Our target was Thioesterase-3 from Chitinibacteraceae, possibly just one domain of it. The site comprised a beta strand and the helix and loop residues beside it.

Here is the target: MPFRTEIKVRGYHLDLYGHVNNARYLEFLEEARWGMMESHGDLEWFMQRQYALVVSRIDIRYKRPATMGDLLVVETRSGAMGERHVIVEQRIVRADNGKVVAEADVTVAVIHADVQGALPMQGDIAERFQLLAGE

And here is the starting minibinder, 91 residues long: GKKEELKALAREFQEYFAEVQAALENLFARNSSASGNTTFVKVEFEFDEDDEDSIIWALSMMSQVFGSNGEKLGEEEYDYYINEFEKILKQ

Predicted structure:
């Protein structure tokens, strides 16, 4: 079951046509990823080891607009794992009818200040993301 | 009518939008050895061509994404799509 984050659409989210704008959706996705990492203690685990998580790429498909007063649910889970990245899968739905507003694949890498480039997705790092795959 | 003009414009803009994003993606891939302080955002849209509000939404979203990332790659074509969109909306 994916991690769930609720977002209530407010006036300040909207463009001049009354729809949630592109930048706000990206912020909603980020809020949800923070929530997932915090709820499982993984954020603290990474920080204690001087690891940082960076997003190199977002592939997003917008399917429907959202408007003032909509309650959105961002569903977040860890997905496919490559050599030096993991794909975090996210989906935004309307709470009232379940219709999909957007779907995204977010490419995440782990870095450390003392190491150049992304760390390998191996060992304890990979194990942490594997625990988030079915949530 | 206004809806048919918006529909035609959205189809043209979406095709151009996809071409620009593919070009930017190739440039990003060639230069990805840099510091990695930039996130590449690839955006796709689905919209209902029979619903004027859906078409307006898609055009506005494409405009926002280009305004953020791509306007300088094809400035004349970008200006064309934005000016035509605004012109049709004022009808």
């Amino acid at each position: 079951m994916p991690f769930r984050t609720e977002i209530k659409v407010r006036g300040y989210h909207l463009d001049l046509y009354g729809h949630v704008n592109n930048a706000r959706y990206l912020e909603f996705l980020e809020e949800a990823r923070w929530g997932m990492m915090e709820s499982h203690g993984d954020l603290e685990w990474f920080m204690q080891r001087q690891y940082a998580l960076v997003v190199s790429r977002i592939d997003i498909r917008y399917k429907r607009p959202a408007t003032m007063g909509d309650l959105l649910v961002v569903e977040t889970r860890s997905g496919a794992m490559g050599e030096r990245h993991v794909i975090v899968e996210q989906r935004i739905v309307r709470a009232d009818n379940g219709k999909v507003v957007a779907e995204a694949d977010v490419t995440v890498a782990v870095i450390h200040a003392d190491v150049q480039g992304a760390l390998p997705m191996q060992g304890d790092i990979a194990e942490r993301f594997q625990l988030l795959a079915g949530e | 009518g206004k809806k048919e003009e918006l529909k035609a414009l959205a189809r043209e803009f979406q095709e151009y939008f996809a071409e620009v994003q593919a070009a930017l993606e190739n440039l990003f891939a060639r230069n990805s050895s840099a510091s990695g302080n930039t996130t590449f955002v690839k955006v796709e849209f689905e919209f209902d061509e029979d619903d004027e509000d859906s078409i307006i939404w898609a055009l506005s979203m494409m405009s926002q994404v280009f305004g953020s990332n791509g306007e300088k790659l094809g400035e004349e074509e970008y200006d064309y799509y934005i000016n035509e969109f605004e012109k049709i909306l004022k009808q």

The binder laid its own strand along target residues Val55 to Tyr62, while its second and third helices met the region around target Tyr17. Every structure and binding outcome here was computed, not measured. Each step mutated the parent, meaning the best binder so far.

## Step 1: p.Phe28Val

Phe28, in the binder's first helix, only grazed target Ser56. The predicted outcome of valine was no real change in binding, so the parent stayed. Val28 made no steady contact, suggesting that the ring had contributed little.

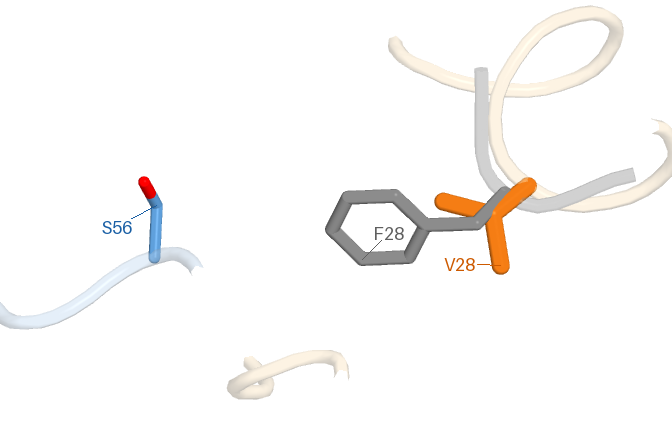
Here is p.Phe28Val near Ser56, with the old side chain gray, the new one orange and the target residue blue. In every panel, a dashed line is a polar contact in that particular model; some don't hold up in repeat predictions, and the text doesn't count them.

## Step 2: p.Val41Ile, p.Glu46Ala, p.Trp57Phe

On the binder's strand, Val41 touched target Ile58, and Glu46 formed a salt bridge with target Arg61. Trp57, in the second helix, lay against target His19 and Tyr62 through Pro65. Given these mutations, the variant was expected to fall short of the parent, and was dropped. Ile41 and Phe57 kept their partners, but Ala46 lost Arg61, and packing on target Tyr17 and Asn21 thinned despite new hydrogen bonds from binder Gln64. The missing salt bridge was one plausible cause.

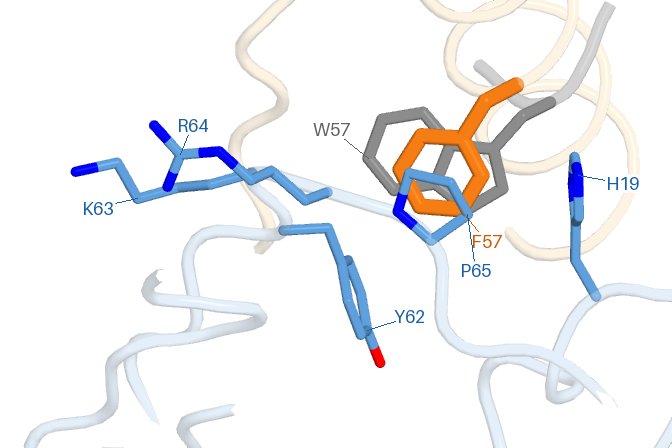
This is p.Trp57Phe with target His19, Tyr62, Lys63, Arg64 and Pro65.

## Step 3: p.Val41Met

Binder Val41, resting on target Ile58, now changed alone. The computed verdict was inconsequential, and valine stayed. Methionine reached target Leu26 instead, apparently trading one hydrophobic contact for another.

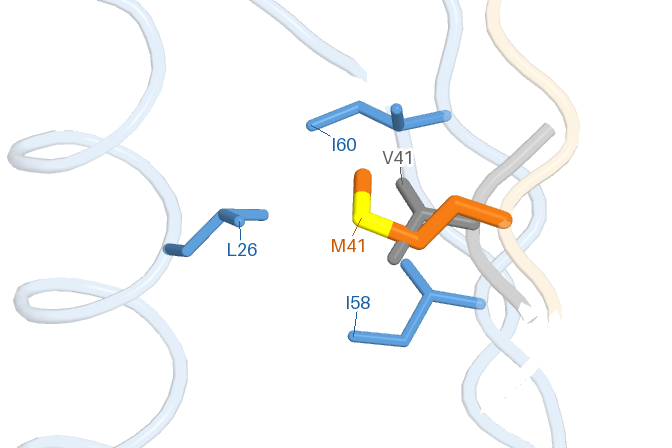
We see p.Val41Met with target Leu26, Ile58 and Ile60.

## Step 4: p.Phe40Tyr, p.Glu44Val, p.Glu46Arg

All three strand residues made backbone hydrogen bonds to the target. Phe40 also leaned on target Arg57, and both glutamates paired with target Arg61. The predicted outcome was a large loss of binding, and the variant was discarded. It could not be placed reliably, so its contacts were unknown. Removing two negative charges and adding a positive one beside Arg61 may have caused repulsion.

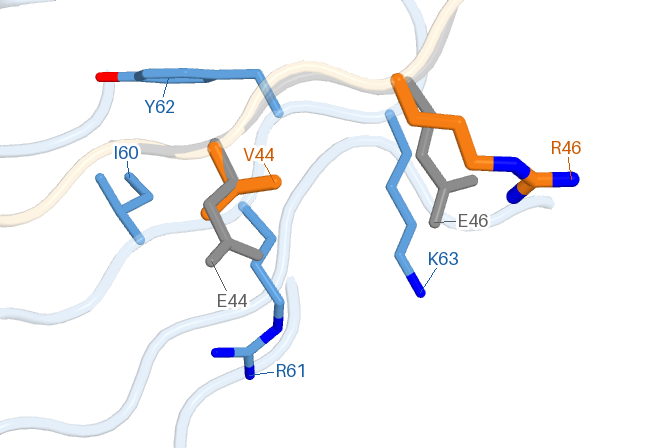
Here are p.Glu44Val and p.Glu46Arg with target Ile60 through Lys63.

## Step 5: p.Glu44Leu

Besides its salt bridge, binder Glu44 bonded backbone to backbone with target Ile60 and Tyr62. Given leucine, the variant was expected to equal the parent, which stayed. Leu44 kept the backbone bonds and still lay against Arg61, while binder Val41 gained target Leu26. This salt bridge seemed dispensable, at least with Glu46 present.

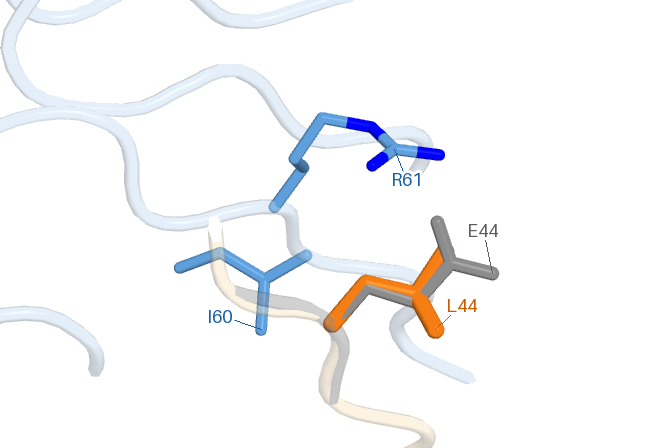
This is p.Glu44Leu with target Ile60 and Arg61.

## Step 6: p.Lys42Leu

Lys42, on the binder's strand, touched target Asp59 and sat near the like charge of target Arg57. Leucine was predicted to be inconsequential and was not kept. It preserved the Asp59 contact and the backbone bonds to target Ile58 and Ile60, so relieving the repulsion apparently bought little.

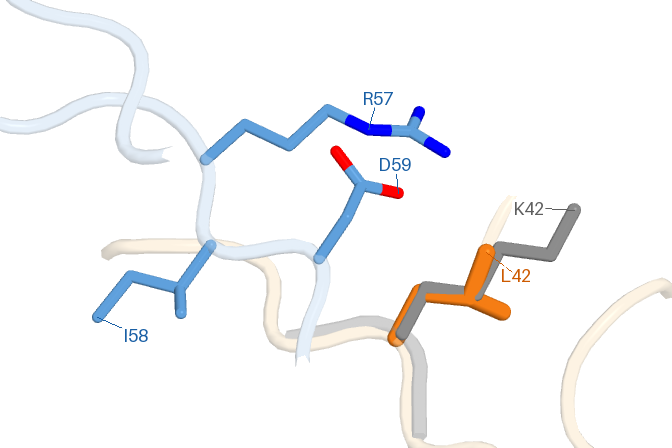
We see p.Lys42Leu with target Arg57, Ile58 and Asp59.

## Step 7: p.Phe45Val

Further along the binder's strand, Phe45 pressed against target Tyr62. The predicted outcome of valine was a gain in binding, and this variant became the parent. Val45 only brushed Tyr62, but binder Val41 gained target Leu26. Target Asn21 acquired a hydrogen bond with binder Gln64 while losing contact with binder Met61. Valine suits strands, and its smaller size may have let the neighbors settle.

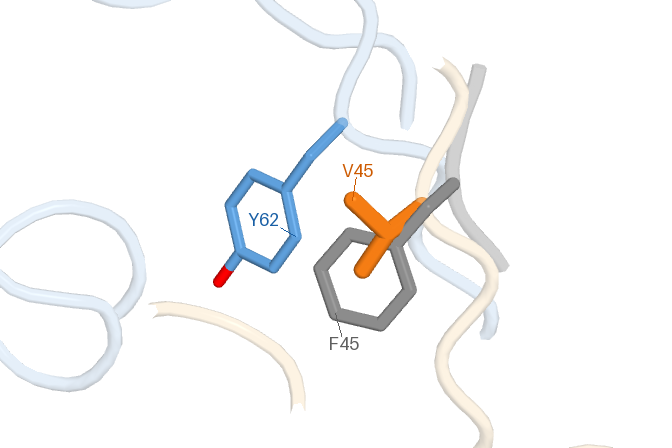
Here is p.Phe45Val beside target Tyr62.

## Step 8: p.Thr38Gly, p.Lys42His, p.Glu77Arg

In the binder, loop residue Thr38 grazed target Ser56, Lys42 remained near target Arg57, and third-helix Glu77 had no steady partner on the target. The variant was expected to match the parent and was set aside. His42 shed the like-charge pairing and touched target Asp59, and binder Val45 closed on target Tyr62, apparently to little net effect. Gly38 made only glancing contacts, and Arg77 no steady ones.

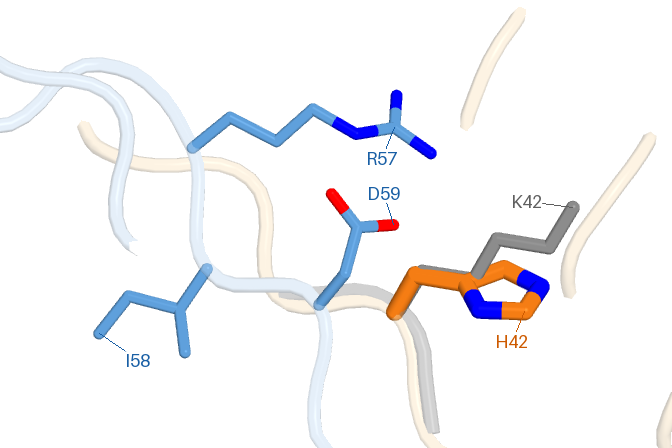
This is p.Lys42His with target Arg57, Ile58 and Asp59.

## Step 9: p.Leu89Val

Leu89, in the binder's third helix, rested on target Tyr17. The computed verdict on valine was neutral, so leucine stayed. The shorter side chain scarcely reached the ring, though a new hydrogen bond between binder Ser60 and target Asp15 may have compensated.

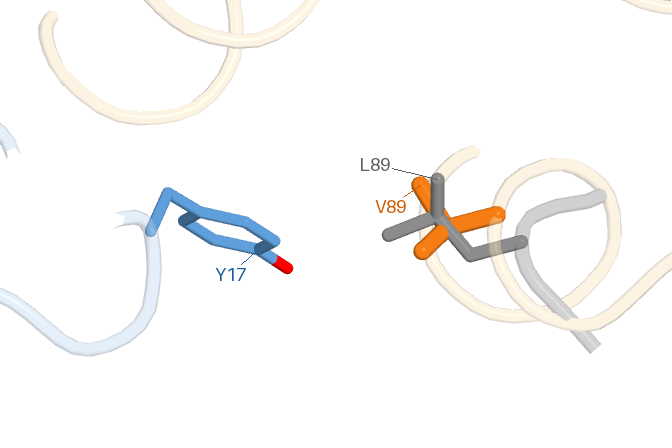
We see p.Leu89Val beside target Tyr17.

## Step 10: p.Ser60Pro

Ser60 met the same tyrosine from the binder's second helix. The predicted outcome of proline was a loss of binding, and it was rejected. Pro60 still touched Tyr17, so the likelier trouble was the backbone: proline lacks the amide hydrogen that a helix uses for hydrogen bonding.

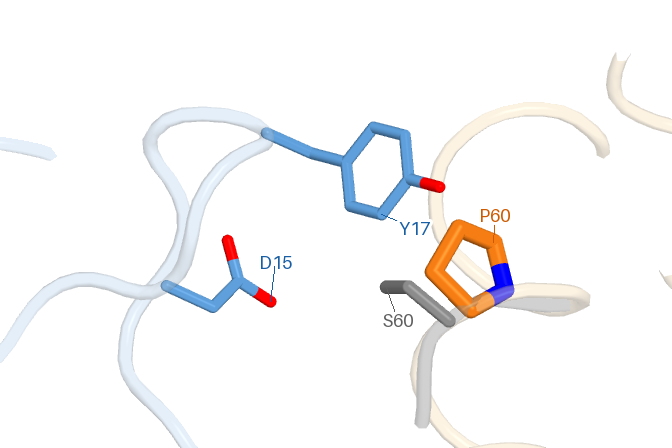
Here is p.Ser60Pro with target Asp15 and Tyr17.

## Step 11: p.Leu24Ala, p.Lys42His, p.Val65Ala

In the binder, first-helix Leu24 had no steady target contact, Lys42 sat near target Arg57, and second-helix Val65 touched target Asn22. Given these mutations, the variant was expected to surpass the parent, and all three were carried forward. His42 met target Asp59, Val45 settled against target Tyr62, Ala65 only skimmed Asn22, and Ala24 stayed off the interface. Histidine had appeared in step 8 without a net gain, so the alanines may have mattered, but no mutation was tested alone.

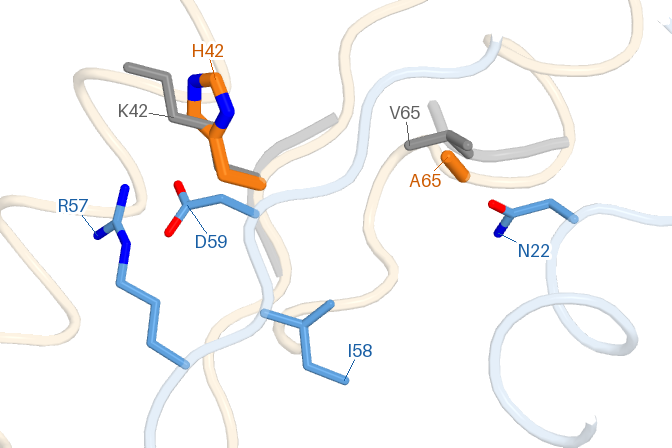
These are p.Lys42His and p.Val65Ala with target Asn22, Arg57, Ile58 and Asp59.

## Step 12: p.Glu44Asp

In this parent, Glu44 touched target Arg61 without a salt bridge. Shortening it was predicted to be inconsequential, and glutamate stayed. Aspartate kept that contact and both backbone bonds, again suggesting a tolerant position.

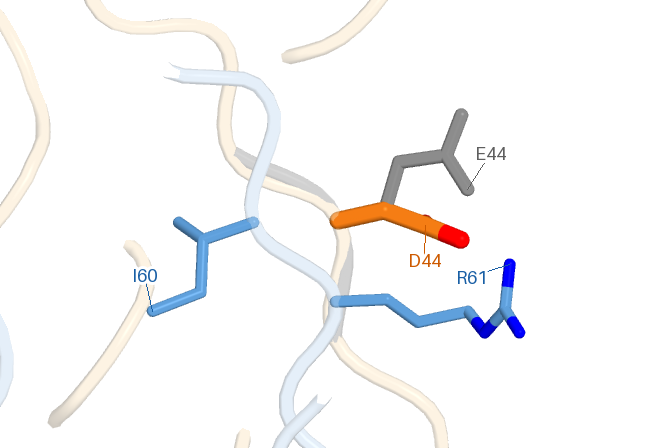
We see p.Glu44Asp with target Ile60 and Arg61.

## Step 13: p.Glu44Asp, p.Glu46Arg, p.Phe85Leu

Both binder glutamates touched target Arg61, with Glu46 forming the salt bridge, while third-helix Phe85 lay on target Tyr17. The predicted outcome was a loss of binding, so the parent stood. Asp44 picked up a salt bridge to Arg61, but Arg46 put a like charge beside it, and neither Leu85 nor Leu89 held Tyr17. Since aspartate alone had been neutral, the repulsion, the lost packing or both were probably responsible.

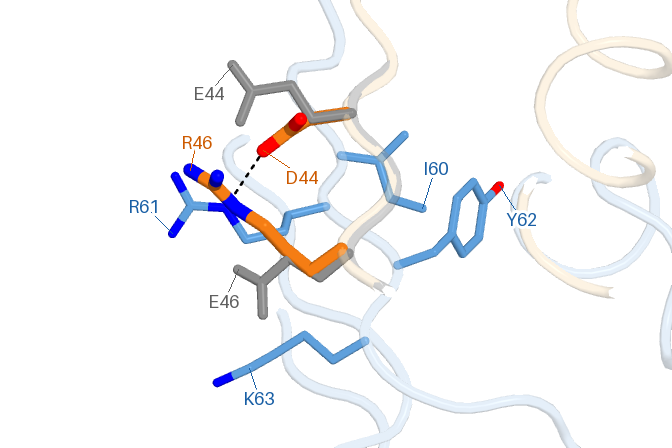
Here are p.Glu44Asp and p.Glu46Arg with target Ile60 through Lys63.

## Step 14: p.Tyr16Phe

Tyr16, in the binder's first helix, had no lasting contact with the target. Given phenylalanine, the variant was expected to bind better than the parent, and replaced it. Phe16 made no steady contact either, and binder Gln64 lost its hydrogen bond to target Asn21, so the contacts did not explain the gain. Perhaps losing the hydroxyl helped the binder's own packing.

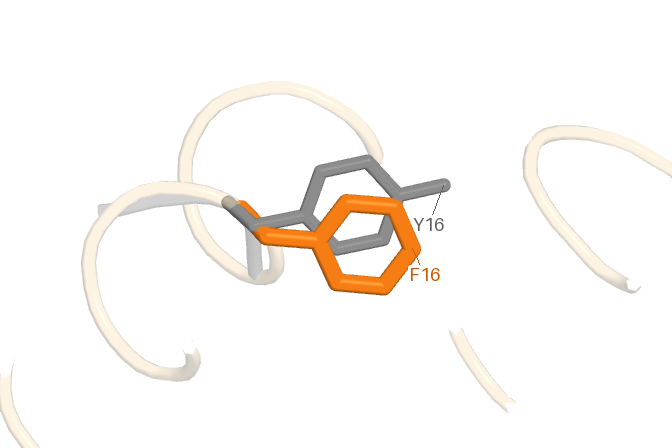
This is p.Tyr16Phe, with no target residue close enough to draw.

## Step 15: p.Lys7Arg, p.Glu15Pro, p.Ala23Asp

These three residues of the binder's first helix also lacked steady target contacts. The computed verdict was strongly detrimental, and none was kept. The replacements stayed off the interface, yet binder Glu25 lost its salt bridge to target Arg57, and binder Thr39 lost target Ser56. Proline may have distorted the helix, though its effect was not isolated.

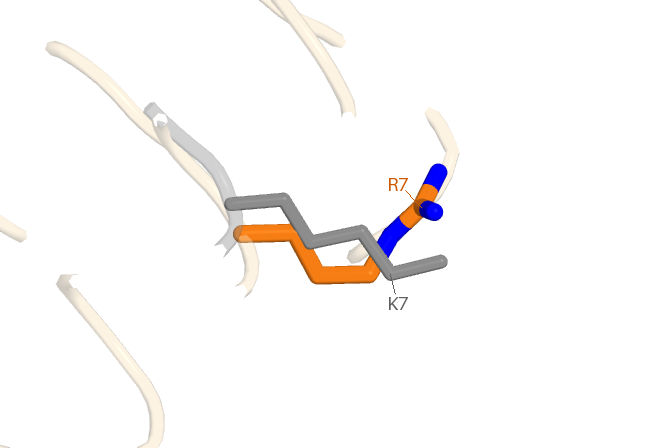
We see p.Lys7Arg, with no target residue near enough to show.

## Step 16: p.Asn69Ala

Asn69 sat in a binder loop, without a steady target partner. The predicted outcome of alanine was weaker binding, so asparagine stayed. The contacts were unchanged and offered no explanation. Asparagine can adopt turn conformations that alanine disfavors, which might have mattered here.

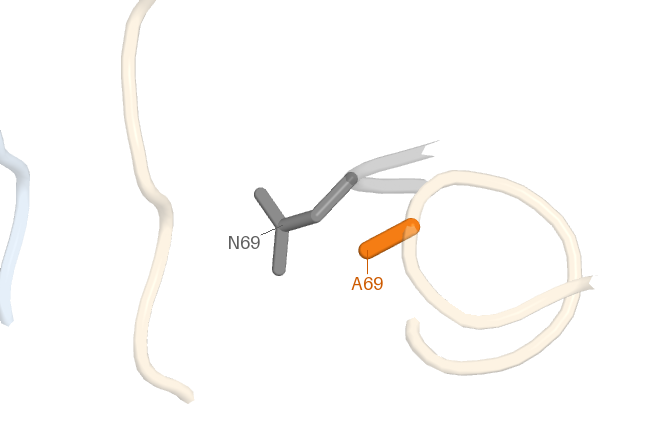
Here is p.Asn69Ala, with no target residue within drawing range.

## Step 17: p.Thr39Ser, p.Ala65Met, p.Phe85Trp

Binder loop residue Thr39 touched target Val55 through Ile58 and hydrogen-bonded to the Val55 backbone. Binder Ala65 skimmed target Asn22, and Phe85 rested on target Tyr17. The variant was expected to fall far short of the parent and was dropped. Ser39 lost the hydrogen bond and touched only Val55 and Ser56. Met65 reached target Asn22 and Tyr62, and Trp85 kept Tyr17, but binder Ile56 and Leu89 came off that ring. A looser loop and crowding by the larger residues could both have contributed.

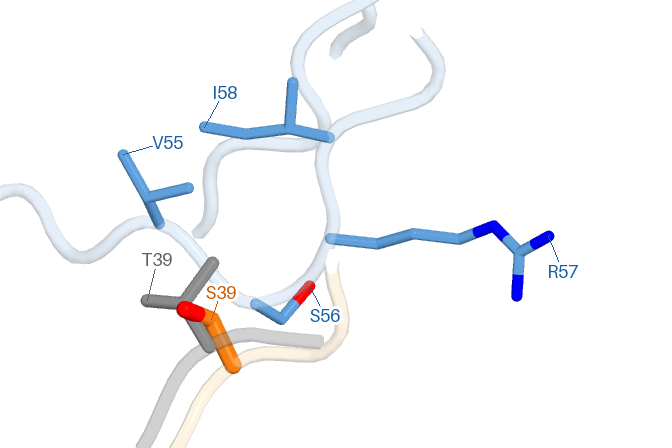
This is p.Thr39Ser with target Val55 through Ile58.

## The design and its lessons

The best design came from step 14 and carried p.Tyr16Phe, p.Leu24Ala, p.Lys42His, p.Phe45Val and p.Val65Ala. It was predicted to bind far better than the start, with a confidently modelled interface.

Here is its sequence: GKKEELKALAREFQEFFAEVQAAAENLFARNSSASGNTTFVHVEVEFDEDDEDSIIWALSMMSQAFGSNGEKLGEEEYDYYINEFEKILKQ

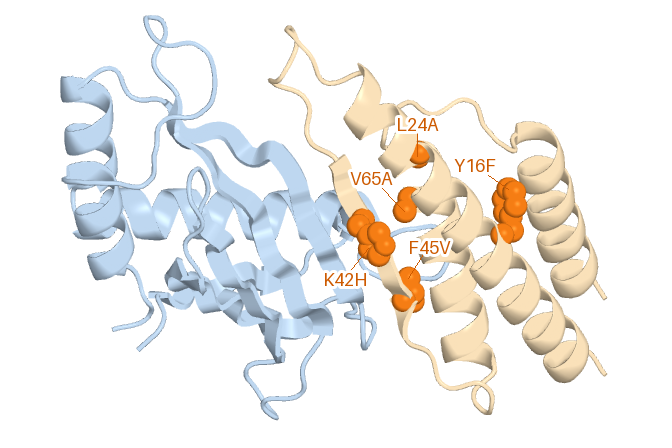
The whole final complex shows the target in pale blue, the binder in pale orange and the side chains changed from the start as orange spheres.

So what did this target want? The predictions favored a binder strand paired with the target's through the backbones of positions 40, 42, 44 and 46. Between these, valines at 41, 43 and 45 covered target Leu26, Ile58, Ile60 and Tyr62. Positions 42 and 44 tolerated different side chains, while combined mutations pointed toward keeping Thr39 and an acidic residue at 46, facing target Arg61.

On the helices, the favored design set aromatic Trp57 and hydrophobic Met61 against target Tyr62, offered polar Gln64 to target Asp15 and Asn22, and surrounded target Tyr17 with Ile56, Ser60, Phe85 and Leu89. Away from the interface, the predictions preferred Phe16 and Asn69. They argued against proline within helices and, less certainly, against positive charge at 46 or extra bulk at 65 and 85.